# A nanobody on the helical face of FliS

The target is the flagellar secretion chaperone FliS from Bacillota, and the binder is a nanobody (VHH). Each design below carried one or more mutations on the best design so far, called the template. Structures and binding effects alike are computational calls, based on how a structure prediction model judged the interface; nothing was measured. Residues are numbered sequentially along each chain, so antibody numbering schemes do not apply.

Target sequence: MVQSGANAYMNNSVSTASPQELTLMLYNGAIKFANQGLVELDNKNIEKVNNNLMRVQDIISEFRITLNRDVPIAKEMDKLYEYMIWRLTEANMSKDKAMVEEVIEMLRELRDTWKEAMKLAKTGNKPASGE

Starting nanobody sequence: QVQLVESGGGLVQAGGSLRLSCAASGFTFRRNFRWWYRQAPGKEREWVAAIFPSGKSTWYADSVKGRFTISRDNAKNTVYLQMNSLKPEDTAVYYCNVFYLTPDNGADSYWGQGTQVTVSA

Structure prediction before any mutation:
Amino acid sequence: MVQSGANAYMNNSVSTASPQELTLMLYNGAIKFANQGLVELDNKNIEKVNNNLMRVQDIISEFRITLNRDVPIAKEMDKLYEYMIWRLTEANMSKDKAMVEEVIEMLRELRDTWKEAMKLAKTGNKPASGE
Amino acid sequence: QVQLVESGGGLVQAGGSLRLSCAASGFTFRRNFRWWYRQAPGKEREWVAAIFPSGKSTWYADSVKGRFTISRDNAKNTVYLQMNSLKPEDTAVYYCNVFYLTPDNGADSYWGQGTQVTVSA
């Protein structure tokens, strides 16, 4: 893992967490900020909507920075992250809850996939590797 | 070992439809992403569509949006690409891909051998 993203986000009281646990915390944080953005859309608080959605974008940007570029699918994963960032910008501009909800569902699926990967690694049932 | 087998390709007239299938085997993880790519002769491989592990989220290239639909049947470990309103420029070998995230902030992936789609004018 490239150090700058995960460690910059977690460089204080959570430095004892494993890199895998830090990544899970980032997914959960992004989901939390995105859900708070939905609440503030209902409250019509433009400033808080902007702040919360920007926090989601910051976290996704860290995923892009730390992406392992040596795997063949990395280019497509980067495009997915770019789409999610762009979608949040569009949602923020149009105040469209459905666009935020789309990104939340994508984040949840990514988080759940990460949780499965962590579980399999701990039990020694790591999926077969390849390109 | 992980295997992906595409099927359903063929020759079709412009305006027609085809449904591609991609059956996967040889792995036990449930949360995997499925993508379709295509490669026309003399061109680079082009991403077409993606579907997330639950099937709830999908994503399409602009060139196929509104015409193609990706779906999945997780019980059969199979992903589908319904291709409608086909154009000659859709002519290509279509490849499916499966990948999943790894604990080192990366991904492992596997490719099928492809299925030919030819769209005649």

In the starting model, the nanobody lay across target helices, with all three CDRs in contact. In CDR1, R31 formed a salt bridge with target D112, while F33 sat against target L110 and T113. In CDR2, F52 rested on target L80, M106 and E109, P53 lay against E109, and S54 hydrogen-bonded to E109 through both its backbone and its side chain. W59 covered target K79, L80 and Y83. In CDR3, F99 sat on target I73 and M77, L101 touched T113, and P103 lay near Q20, A117 and A121. The framework residue Y37 hydrogen-bonded to target E76.

## N105R

The binder with N105R was predicted to be a stronger hit than the template, and the mutation was carried forward. N105 sits in CDR3, where its side chain hydrogen-bonded to the backbone of target T66. R105 gave up that bond and made only light contact with target N68 and V71. Arginine is longer and positively charged, so it may simply reach more of this edge, but the modelled contacts are too thin to explain the gain.

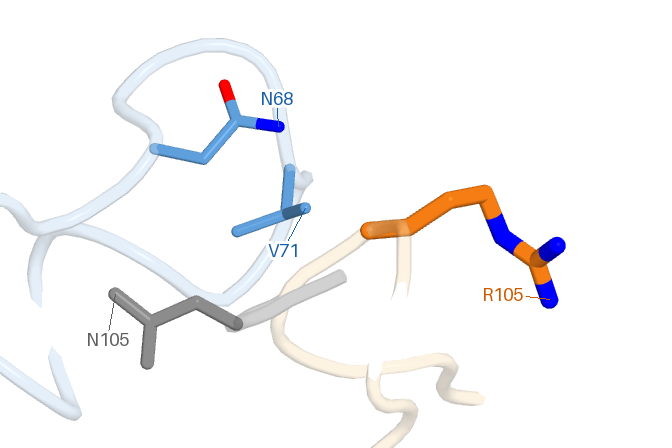
N105R in CDR3, with the old binder laid onto the new pose: old side chain gray, new one orange, and target residues N68 and V71 blue. Only one of the repeated predictions is pictured each time, with dashes for its possible hydrogen bonds; only those that persist from model to model count as bonds in the text.

## P103I

Think of P103I as a predicted upgrade to binding; it joined the template. This CDR3 residue faces a largely nonpolar patch on the target. P103 touched Q20, W114, A117, M118 and A121, and I103 kept Q20, A117 and A121. Nearby, D104 gained a hydrogen bond to target N68, and R105 gained one to T66 as well as a backbone-to-backbone bond with N68. L101 lost its contact with W114. Isoleucine is a nonpolar side chain that suits the alanines here, though the new hydrogen bonds alongside may have mattered as much.

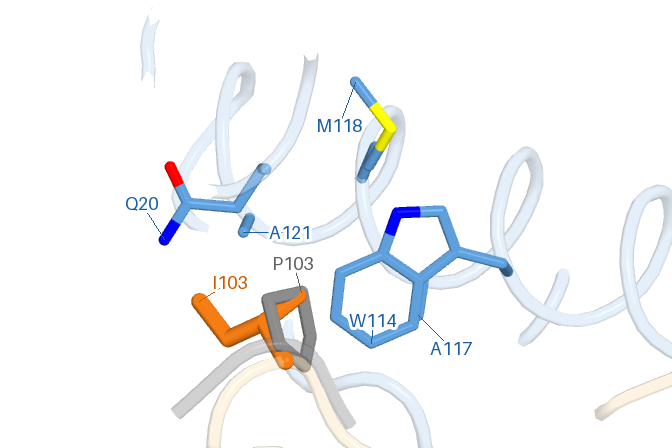
P103I in CDR3, with target residues Q20, W114, A117, M118 and A121.

## I103L

For I103L, the predicted affinity flag was flat, so I103 stayed in the template. At the same CDR3 position, L103 kept the contacts with target Q20, A117 and A121 and added W114 and M118. F29 in CDR1 also picked up target T113. Leucine and isoleucine match in size and nonpolar character, which probably explains why the exchange made so little difference, even with the added contacts.

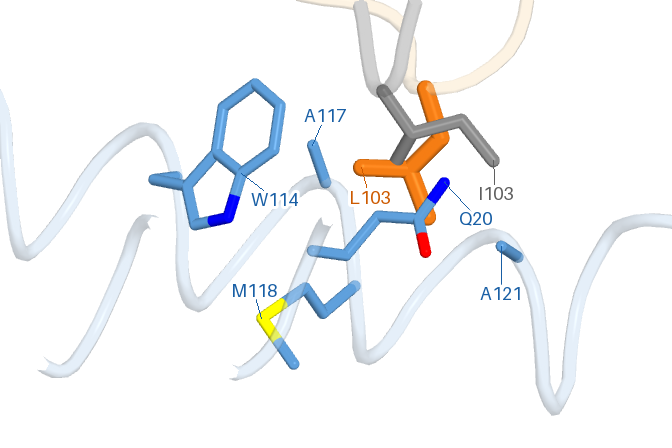
I103L in CDR3, with target residues Q20, W114, A117, M118 and A121.

## F52Y

Binding was evaluated computationally for F52Y, which was predicted to hurt it badly; the template kept F52. This CDR2 phenylalanine lay against target L80, M106 and E109. The model could not place Y52 with confidence, so its new contacts cannot be read. Tyrosine differs from phenylalanine by one polar hydroxyl, and the likely inference is that this group is unwelcome beside L80 and M106.

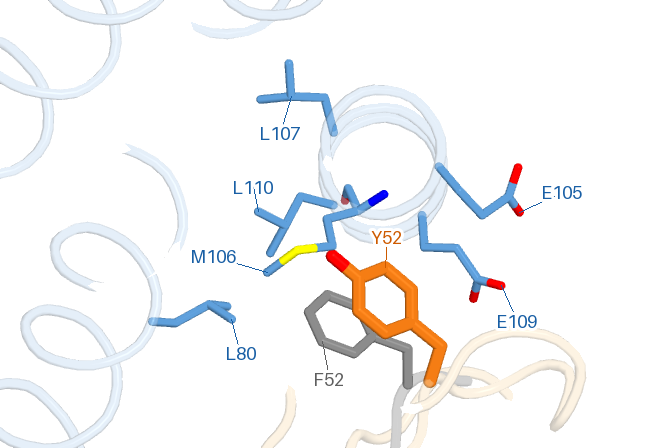
F52Y in CDR2, with target residues L80, E105, M106, L107, E109 and L110.

## F52G

The binder with F52G was predicted to be a weaker hit than the template, which did not change. Glycine removed the whole side chain, leaving only slight contact with target E109 and none with L80 or M106. W35 moved onto L80, and the side chains of T28 and S57 gained hydrogen bonds to the backbones of A128 and E105. Against that, W59 lost K79, and the bonds from D104 to N68 and from R105 to T66 disappeared. The loss of nonpolar contact at position 52 probably outweighed the scattered gains.

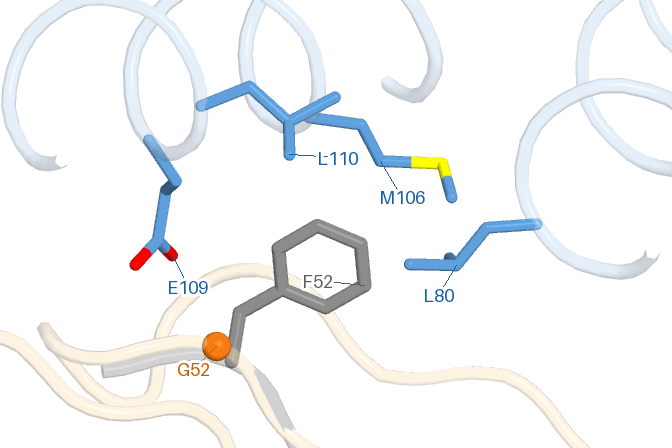
F52G in CDR2, with target residues L80, M106, E109 and L110.

## F52M

Think of F52M as a large predicted downgrade to binding; F52 remained in the template. Methionine is nonpolar and fairly long, so it might have been expected to cover target L80 and M106 as phenylalanine did. Instead, the model gave no trustworthy placement for M52. Methionine lacks an aromatic ring, which may be what this spot needs, but without a reliable pose the contacts cannot confirm it.

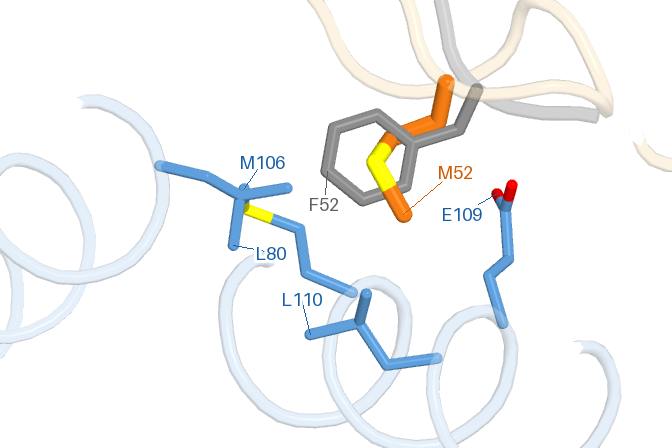
F52M in CDR2, with target residues L80, M106, E109 and L110.

## F29R + F99R

For F29R + F99R, the predicted affinity flag was strongly down, and neither mutation was kept. In the template, F29 in CDR1 made only glancing contact with target E116, while F99 in CDR3 sat firmly on I73. Neither new arginine could be placed confidently. A charged side chain is a poor substitute for phenylalanine against nonpolar I73, which may account for part of the loss. Because the two mutations came together, the damage cannot be assigned to either one.

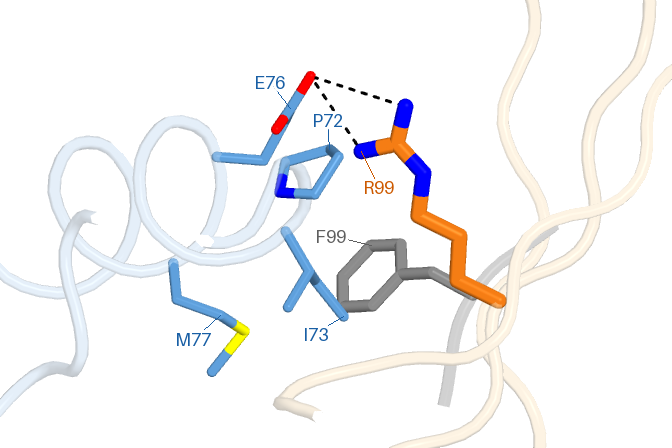
The F99R side of the F29R + F99R design, with target residues P72, I73, E76 and M77.

## F29Y

Binding was evaluated computationally for F29Y, which was predicted to help it, and Y29 entered the template. In CDR1, F29 had only grazed target E116; Y29 settled against L120. In CDR3, both L101 and I103 gained contact with target W114. The hydrogen bonds that D104 and R105 had made to T66 and N68 were lost, yet the prediction still improved. Tyrosine keeps the aromatic ring, which can rest on a leucine, and that contact may have helped.

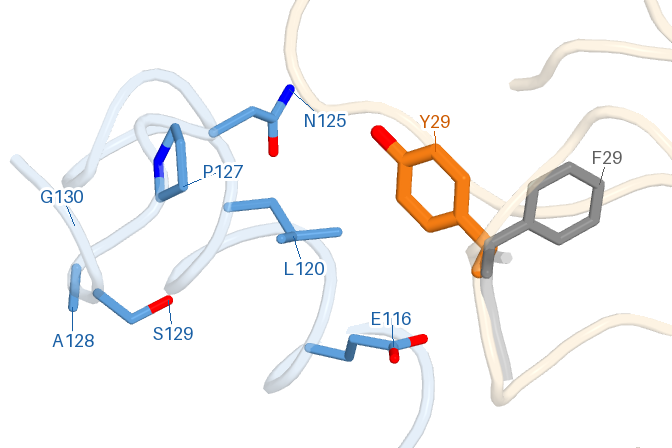
F29Y in CDR1, with target residues E116, L120, N125, P127, A128, S129 and G130.

## S57A

The binder with S57A was predicted to be a stronger hit than the template, so A57 was carried forward. S57, in CDR2, had only light contact with target E105, M106 and E109. A57 sat more closely against E105 and M106. In CDR1, the R31 side chain gained hydrogen bonds to the backbone of E109 and to T113. Alanine drops the polar hydroxyl, which may suit the contact with M106, though the R31 bonds could equally explain the gain.

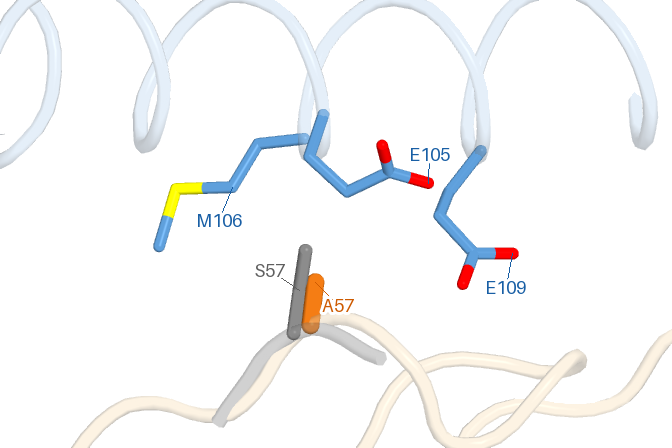
S57A in CDR2, with target residues E105, M106 and E109.

## T28M + Y29I

Think of T28M + Y29I as a large predicted downgrade to binding; the template kept T28 and Y29. Both residues are in CDR1. T28 had lightly touched target A128 and S129, and M28 held no lasting contact. Y29 had sat on L120 and P127, while I29 sat on E116 and L120. R31 lost its salt bridge with E109 and its hydrogen bonds to T113 and the E109 backbone. Losing those polar and charged contacts probably weakened the interface, but this pair alone does not show which mutation was responsible.

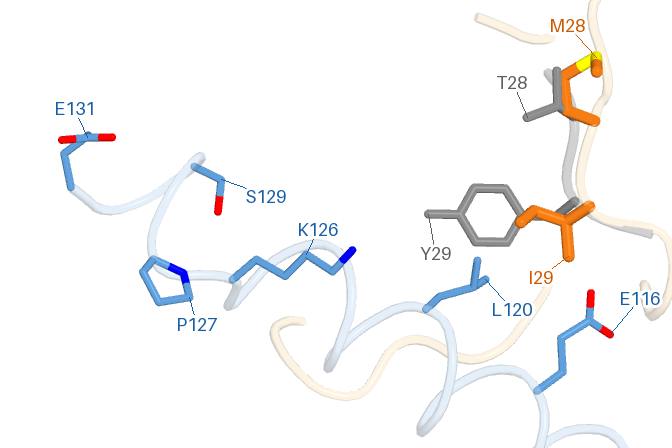
T28M + Y29I in CDR1, with target residues E116, L120, K126, P127, S129 and E131.

## Y29I

For Y29I, the predicted affinity flag was down, and Y29 stayed. Tested without T28M, I29 kept target P127 but lost L120. R31 again lost its hydrogen bonds to T113 and the E109 backbone. Isoleucine has no aromatic ring, which may be why it covered this area less well. Y29I was therefore enough to cause a predicted loss, while the larger drop with T28M alongside suggests, without proving, that M28 added to it.

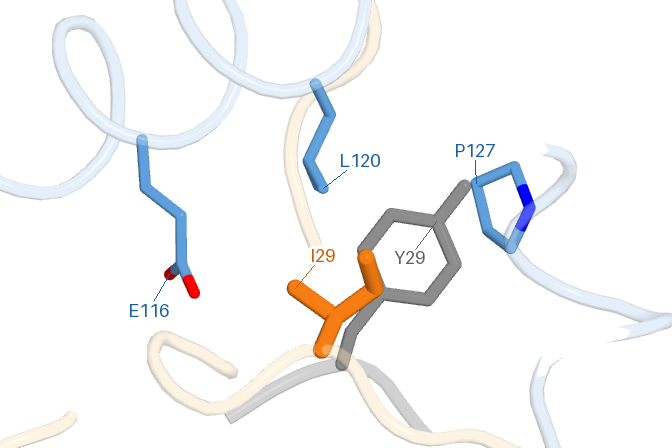
Y29I in CDR1, with target residues E116, L120 and P127.

## L101M + T102V

Binding was evaluated computationally for L101M + T102V, which was predicted to help it; both mutations joined the template. In CDR3, L101 sat on target T113, and M101 covered both T113 and W114. T102 had brushed W114, whereas V102 made no lasting contact. Methionine is long and nonpolar, so its added contact with W114 is a plausible source of the gain. The two mutations were never separated, so the credit remains shared.

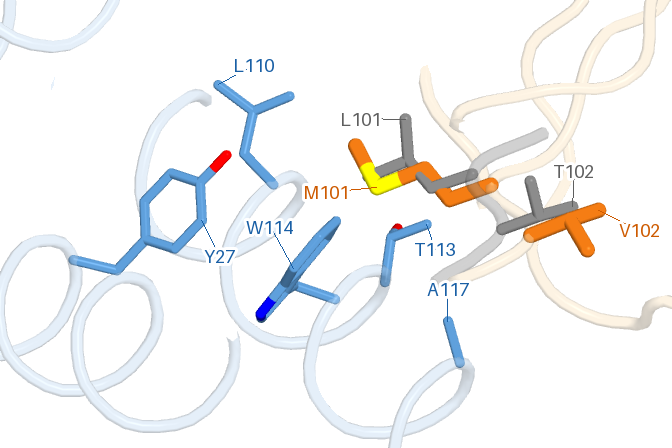
L101M + T102V in CDR3, with target residues Y27, L110, T113, W114 and A117.

## P53Y

The binder with P53Y was predicted to be a much weaker hit than the template, which kept P53. This CDR2 proline lay against target E109. Y53 contacted E109 through a backbone hydrogen bond instead, and R31 lost its salt bridge with E109 and its hydrogen bonds to T113 and the E109 backbone. Tyrosine is much bulkier than proline, and its size may have disturbed the neighboring contacts around E109.

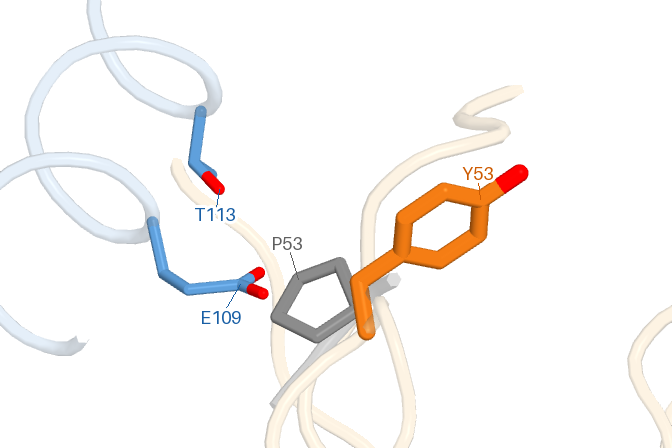
P53Y in CDR2, with target residues E109 and T113.

## P53F

Think of P53F as another large predicted downgrade to binding; P53 stayed. F53 made only slight contact with target E109. F52 gained contact with L110, but R31 lost the same salt bridge and hydrogen bonds as it had with Y53. Phenylalanine lacks tyrosine's hydroxyl yet fared just as poorly, which points to bulk as the likelier problem.

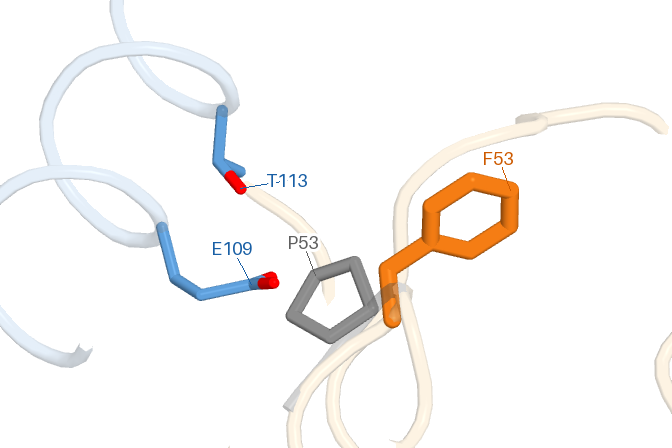
P53F in CDR2, with target residues E109 and T113.

## F99L

For F99L, the predicted affinity flag was strongly down, and F99 stayed in the template. In CDR3, L99 still sat on target I73 and M77, as F99 had, and S109 even gained contact with I73. The listed contacts therefore do not explain the drop. Leucine is nonpolar but has no aromatic ring, so the ring itself may matter here.

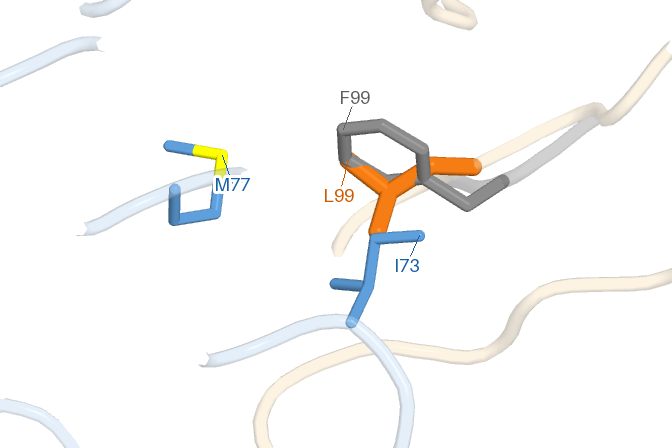
F99L in CDR3, with target residues I73 and M77.

## The final design

The best design was the template with N105R, P103I, F29Y, S57A and L101M + T102V. It was predicted to bind far better than the starting nanobody, with a confidently modelled interface.

Final nanobody sequence: QVQLVESGGGLVQAGGSLRLSCAASGFTYRRNFRWWYRQAPGKEREWVAAIFPSGKATWYADSVKGRFTISRDNAKNTVYLQMNSLKPEDTAVYYCNVFYMVIDRGADSYWGQGTQVTVSA

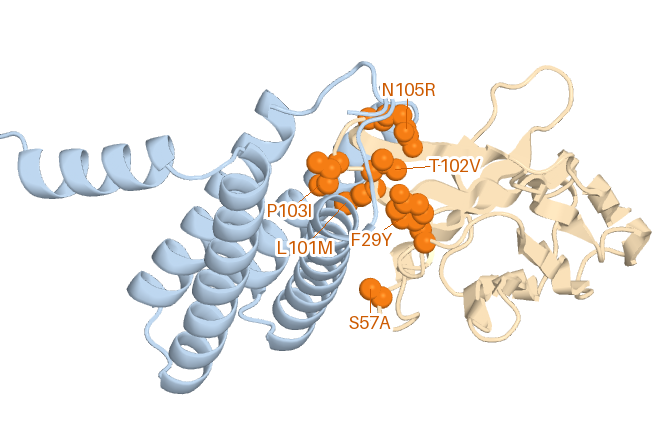
The whole final complex, with the target pale blue, the binder pale orange, and the side chains that differ from the start shown as orange spheres.

## What this target wants from a binder

The predictions favor a broad nonpolar surface flanked by a few well-placed polar contacts.

In CDR2, keep phenylalanine at 52, over target L80 and M106. Tyrosine, methionine and glycine were all predicted to be worse, so neither a similar ring with a hydroxyl nor a flexible nonpolar chain was an adequate replacement. Keep the compact proline at 53, beside E109, and avoid large aromatics there. A small alanine at 57 was favored over serine.

In CDR3, keep phenylalanine at 99, against I73 and M77. Leucine was predicted to be much worse despite similar contacts; arginine also appeared in a failed prediction, but only paired with F29R. Position 103 favors a branched nonpolar side chain, with isoleucine and leucine about equal and isoleucine ahead of proline. Methionine at 101 with valine at 102 was favored as a pair, and arginine at 105 was favored over asparagine for reasons the contacts leave unclear.

In CDR1, tyrosine at 29 was favored over both phenylalanine and isoleucine, near L120. R31 was never mutated, but its contacts with E109 and T113 weakened or vanished in several of the poorer designs, so it is sensible to protect them. W35, Y37, S54 and W59 also contact the target in the final model, but they were not tested, and their importance remains an open question.